Engineer: The target is a putative nickel-responsive regulator from unclassified Candidatus Bathyarchaeota.

Target sequence: MKGKGVVRFSVSTNPNLLEDFDQAIRRLGYDRSKAIQAAMRNYLGELKLSEGVGLVAGALVVLYNHGTVGLEGKLTDIQHEFQHLITSTLHVHLTEDVCLEIIAVRGQVKETRELAQKIMVQRGVMQLKLALVHP

Starting binder: NDYEEQFEDFKNEIEELIEEIGDNDEEQVNQLKVVLKVLDEVFDIFEDFEDFDDDDDYDLDDVMDDIVDFFQRQVEEILEQR

Analyst: All structures and binding changes here are computed predictions, not measurements.

Engineer: The first candidate is F49M. Binder F49, in helix 2, rests against target L63, L94, T95 and V98. What happens?

Analyst: Predicted binding is about the same, so the starting design remains the incumbent. Methionine keeps only the L94 contact, while binder K37 picks up target A131. The full aromatic ring seems dispensable.

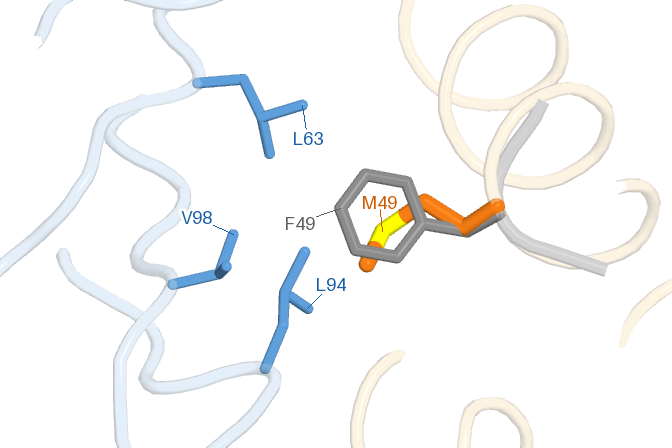
F49M near target L63, L94 and V98, with the old side chain gray, the new one orange and target residues blue. Each close-up shows one of several predicted models, with close polar atoms joined by dashes; a bond that most other predictions lack is treated as absent in the text.

Engineer: What about E27S? This helix 2 glutamate has no steady contact with the target.

Analyst: Predicted binding is much stronger, making this the incumbent. Serine only grazes target P135, but binder Q31 now hydrogen-bonds to target R106, and binder I67 meets target I102. The benefit may be indirect, with the helix settling better.

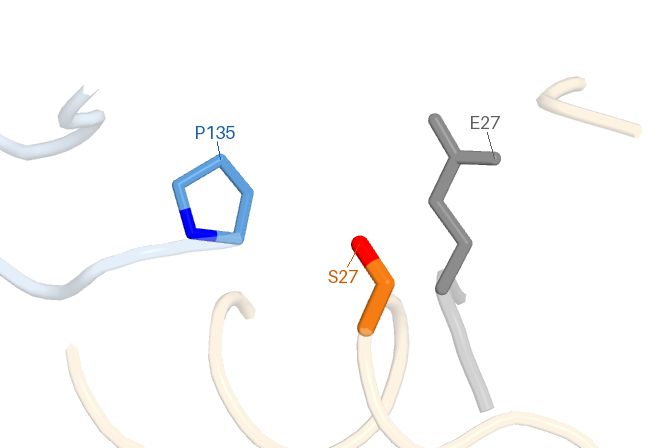
E27S beside target P135.

Engineer: Next is Q31N. Binder Q31 has that bond to R106 and lies against target P135.

Analyst: That gives much weaker predicted binding and is dropped. Asparagine loses both contacts, and new ones elsewhere don't compensate. Being one carbon shorter, it probably cannot reach.

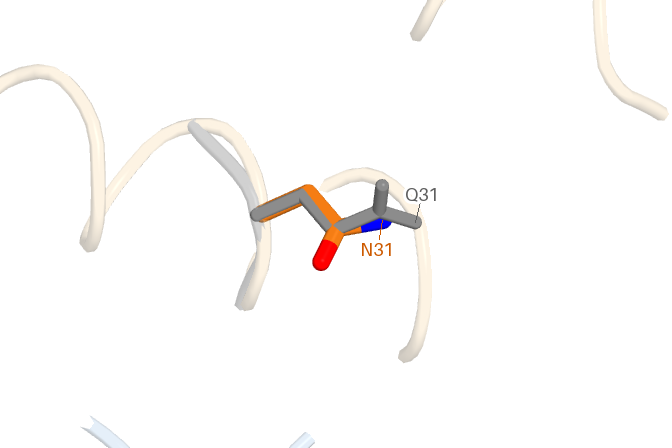
Q31N, with no target residue close enough to draw.

Engineer: And E41Q+F46E, both in helix 2? Binder E41 forms a salt bridge with target K129, and F46 touches target L94.

Analyst: Predicted binding hardly moves, and the incumbent stays. Q41 still leans on K129 without the salt bridge, while E46 makes no lasting contact. The bridge appears optional, though either substitution could mask the other's effect.

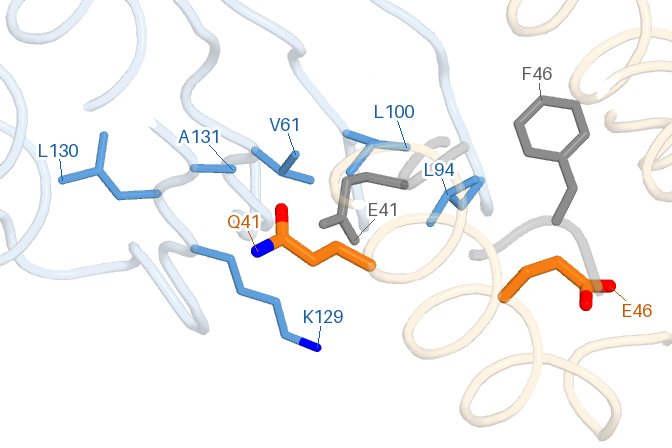
E41Q+F46E, with target residues including V61, L94, L100 and K129.

Engineer: How does F46N do alone, replacing the same ring on target L94?

Analyst: Predicted binding is weaker, so F46 stays. Asparagine only brushes target L94 and L100, and binder I67 loses target I102. A small polar group may cover these leucines poorly, though that doesn't explain why the pair containing glutamate is tolerated.

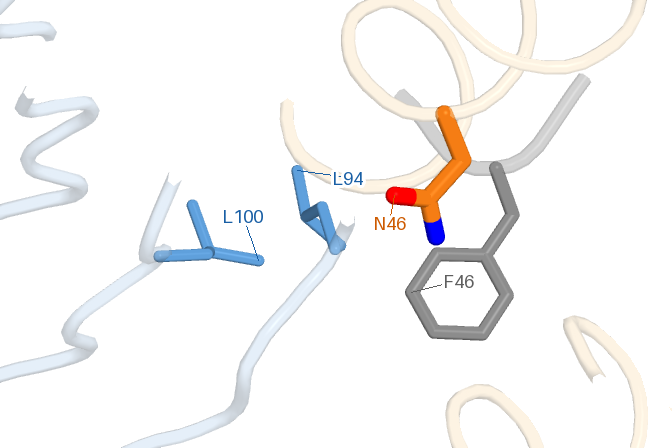
F46N near target L94 and L100.

Engineer: Now F70Q, in helix 3. The binder's ring spans target S88, T89, L90 and I102.

Analyst: Predicted binding weakens sharply, and the candidate is set aside. Of those four, glutamine retains just L90, and binder Q31's bond to target R106 also disappears. The broad, nonpolar ring probably anchors the helix on the target's strands.

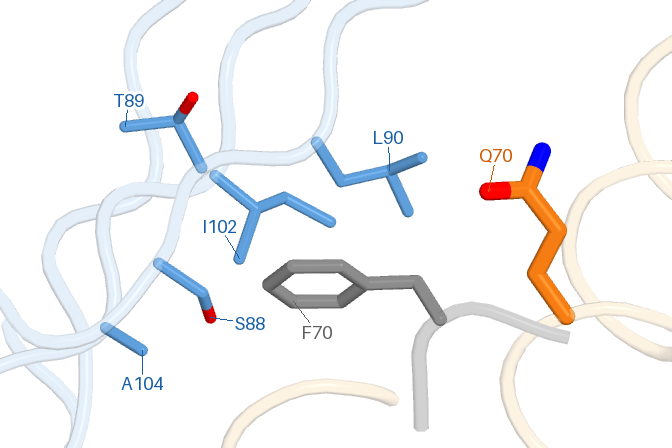
F70Q with target S88, T89, L90, I102 and A104.

Engineer: What does E41I do at the glutamate that pairs with target K129?

Analyst: It makes predicted binding stronger and joins the incumbent. Isoleucine stays against K129 and adds target V61, which binder V42 gives up. Nonpolar packing on the valine and the lysine's carbon chain seems worth more than the salt bridge.

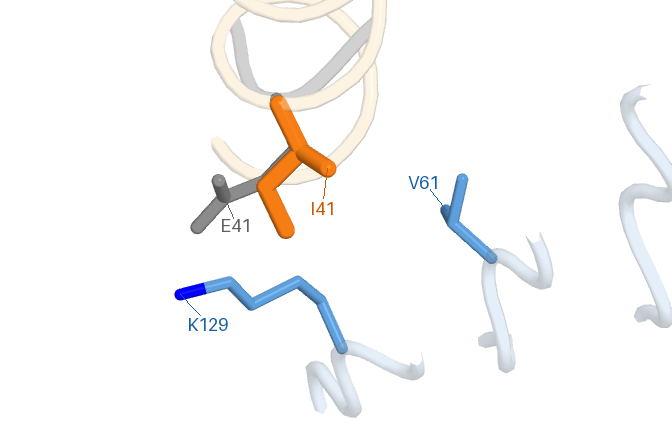
E41I with target V61 and K129.

Engineer: Then D48N+Q81R. Binder D48, in helix 2, has no stable target contact, and Q81, near the chain's end, skims target R106.

Analyst: There is no real change in predicted binding, and neither is kept. N48 also lacks a partner, and R81 puts positive charge near R106. Any repulsion may be easy to escape from a flexible tail.

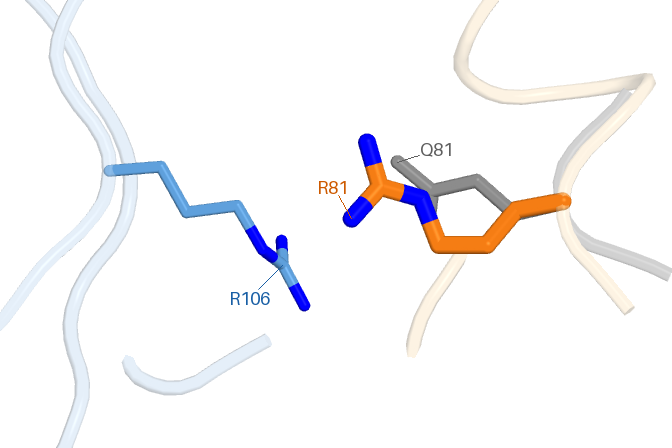
Q81R near target R106.

Engineer: How about Q31E+F46L? In the incumbent, Q31 rests on target P135 and F46 on target L94.

Analyst: Predicted binding is stronger, and both are carried forward. E31 forms a salt bridge with target R106 and touches A57 and P135, while L46 keeps L94. Binder V42 gains target V61 and I102, and binder I45 gains target L100. Charge pairing and snugger packing could both contribute, and the credit can't be divided.

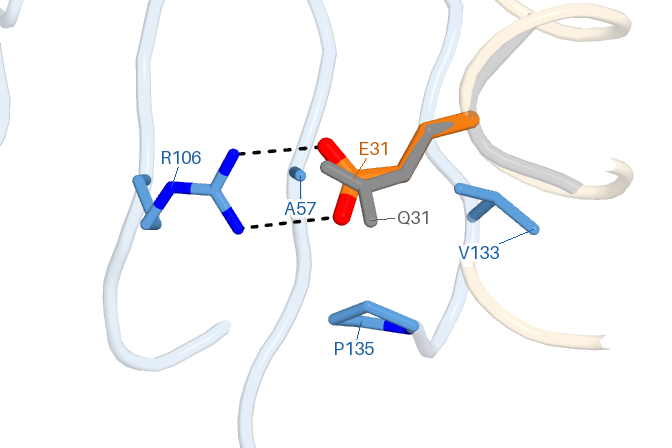
Q31E with target A57, R106, V133 and P135.

Engineer: Next, V38I. This helix 2 valine sits on target A59.

Analyst: Predicted binding holds level, so valine stays. Isoleucine touches target G58 as well as A59, suggesting room for an extra carbon but little reward for it.

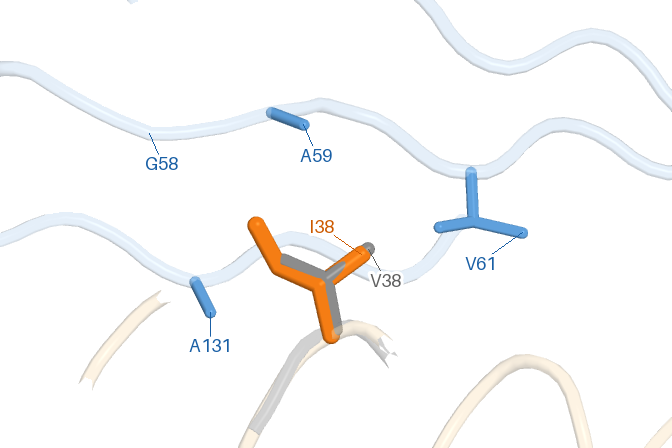
V38I with target G58, A59, V61 and A131.

Engineer: And D59H, at a binder loop residue with no regular target partner?

Analyst: The incumbent stands, with predicted binding essentially unchanged. Histidine finds no partner either. Neighboring binder Y58 loses target L94, T95 and E96, so those loop contacts may count for little.

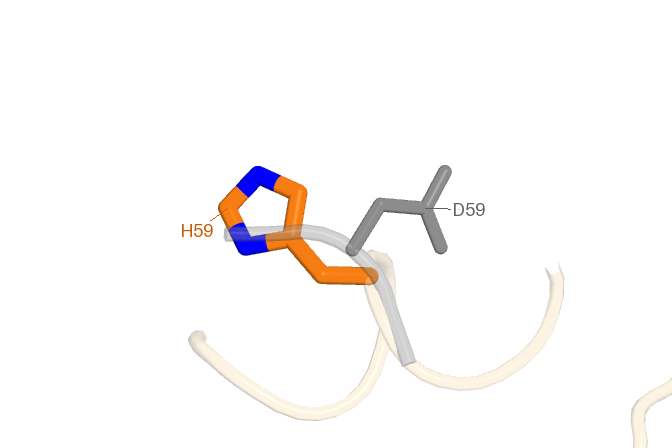
D59H, with no target residue near enough to show.

Engineer: What about D48W? That aspartate still makes no steady contact with the target.

Analyst: Weaker predicted binding rules it out. Tryptophan doesn't engage the target either, and binder Y58 loses target E96. The contacts don't explain this, since D59H loses that one too without cost.

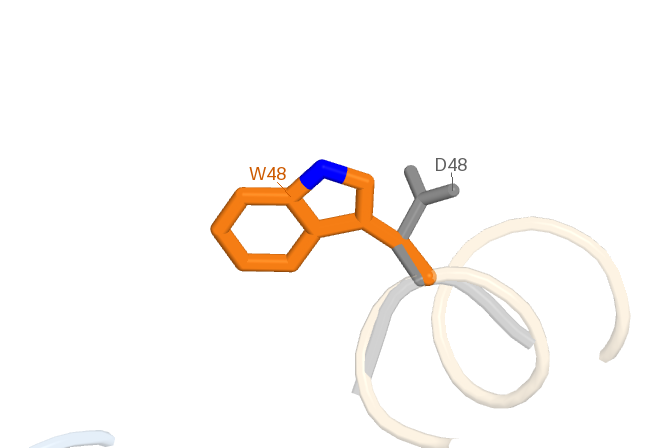
D48W, with no target residue within drawing range.

Engineer: Now I67V, in helix 3, where the isoleucine touches target L90 and I102.

Analyst: Predicted binding is much as before, and I67 is retained. Valine reaches both residues, so a slightly smaller branched hydrophobe apparently suffices.

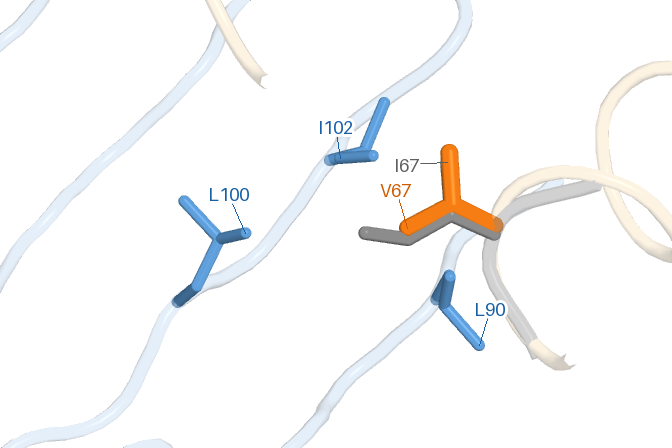
I67V with target L90, L100 and I102.

Engineer: How does D57A+E77D fare? Neither binder residue, in the loop and helix 3 respectively, steadily touches the target.

Analyst: The pair leaves predicted binding about where it is and isn't adopted. A57 lightly brushes target L94 and T95, and D77 stays uninvolved. Both positions seem peripheral.

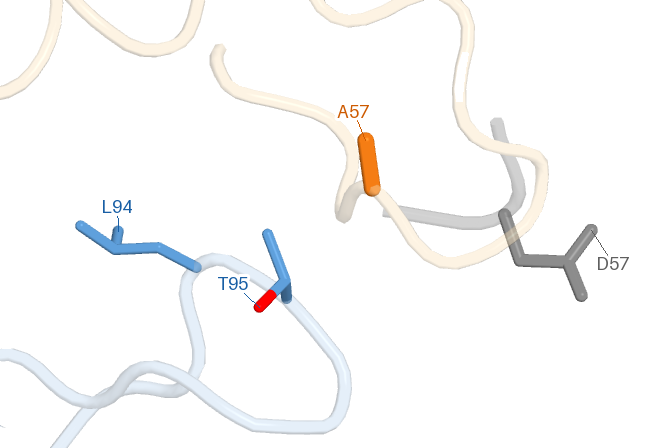
D57A beside target L94 and T95.

Engineer: And L46K, replacing the binder leucine on target L94?

Analyst: Predicted binding is far weaker, so leucine stays. Lysine makes no steady contact, and binder V63 loses L94 as well. A positive charge probably disrupts this hydrophobic cluster, although the earlier pair with glutamate shows that not every charge is so costly here.

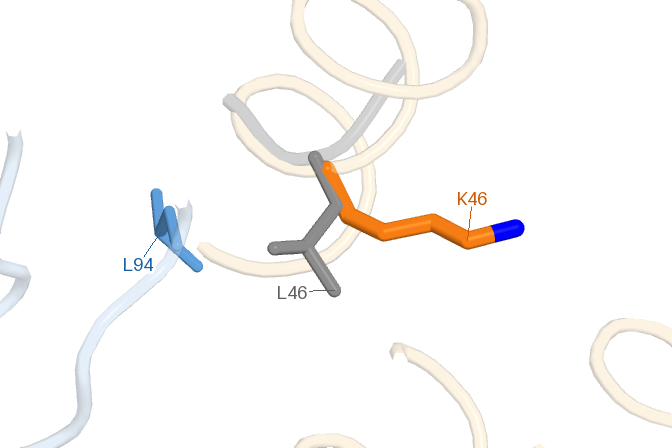
L46K near target L94.

Engineer: What happens with V38R, at the valine on target A59?

Analyst: The candidate is dropped for much weaker predicted binding. Arginine hydrogen-bonds to the backbone of target G58 and V105 and touches A59 and A104, but brings its charge close to target R106. The binder shifts, and its E31 loses target A57 and P135. Bulk and repulsion likely outweigh the new bonds.

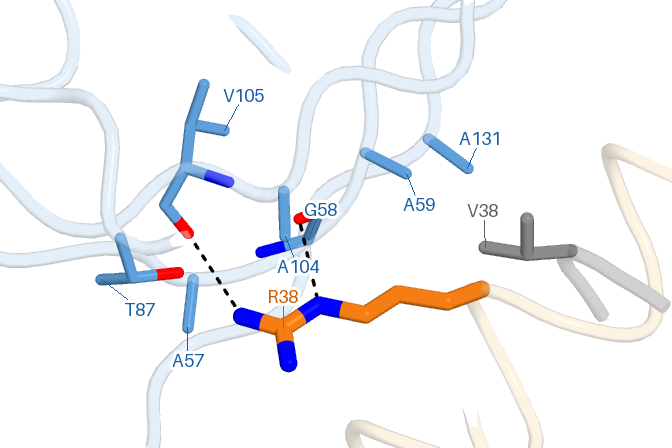
V38R with target residues including G58, A59, A104 and V105.

Engineer: Which design is best overall?

Analyst: The incumbent, carrying E27S+Q31E+E41I+F46L. Its predicted binding is much stronger than the starting design's, and its modelled interface is confident.

Final binder: NDYEEQFEDFKNEIEELIEEIGDNDESQVNELKVVLKVLDIVFDILEDFEDFDDDDDYDLDDVMDDIVDFFQRQVEEILEQR

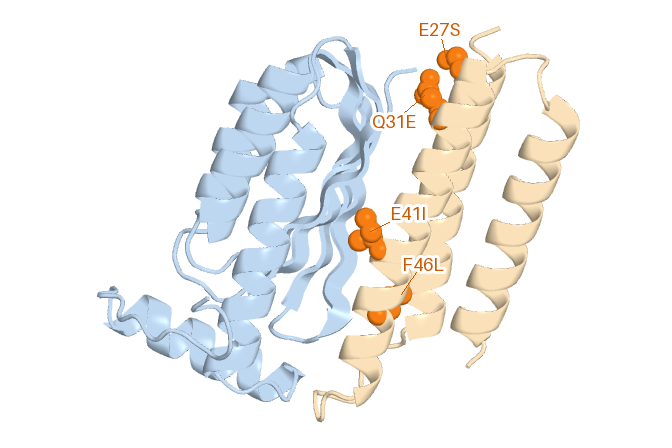
The final complex, with the target pale blue, the binder pale orange and side chains that differ from the start as orange spheres.

Engineer: So what does this target want from a binder?

Analyst: The predictions favor two helices laying nonpolar side chains across the target's strands. In helix 3, that means a broad ring at binder 70 over target S88 to L90 and I102, backed by isoleucine or valine at 67. In helix 2, they favor a compact hydrophobe at 38 on target A59, isoleucine at 41 on V61 and K129, and leucine or phenylalanine at 46 on L94. Position 49 accepts phenylalanine or methionine.

At the edge, they favor serine over glutamate at binder 27, and glutamine or glutamate at 31, long enough to reach target R106. They disfavor asparagine at 31, glutamine at 70, arginine at 38, lysine or asparagine at 46, and tryptophan at 48. The substitutions tried at 57, 59, 77 and 81 offer no predicted gain.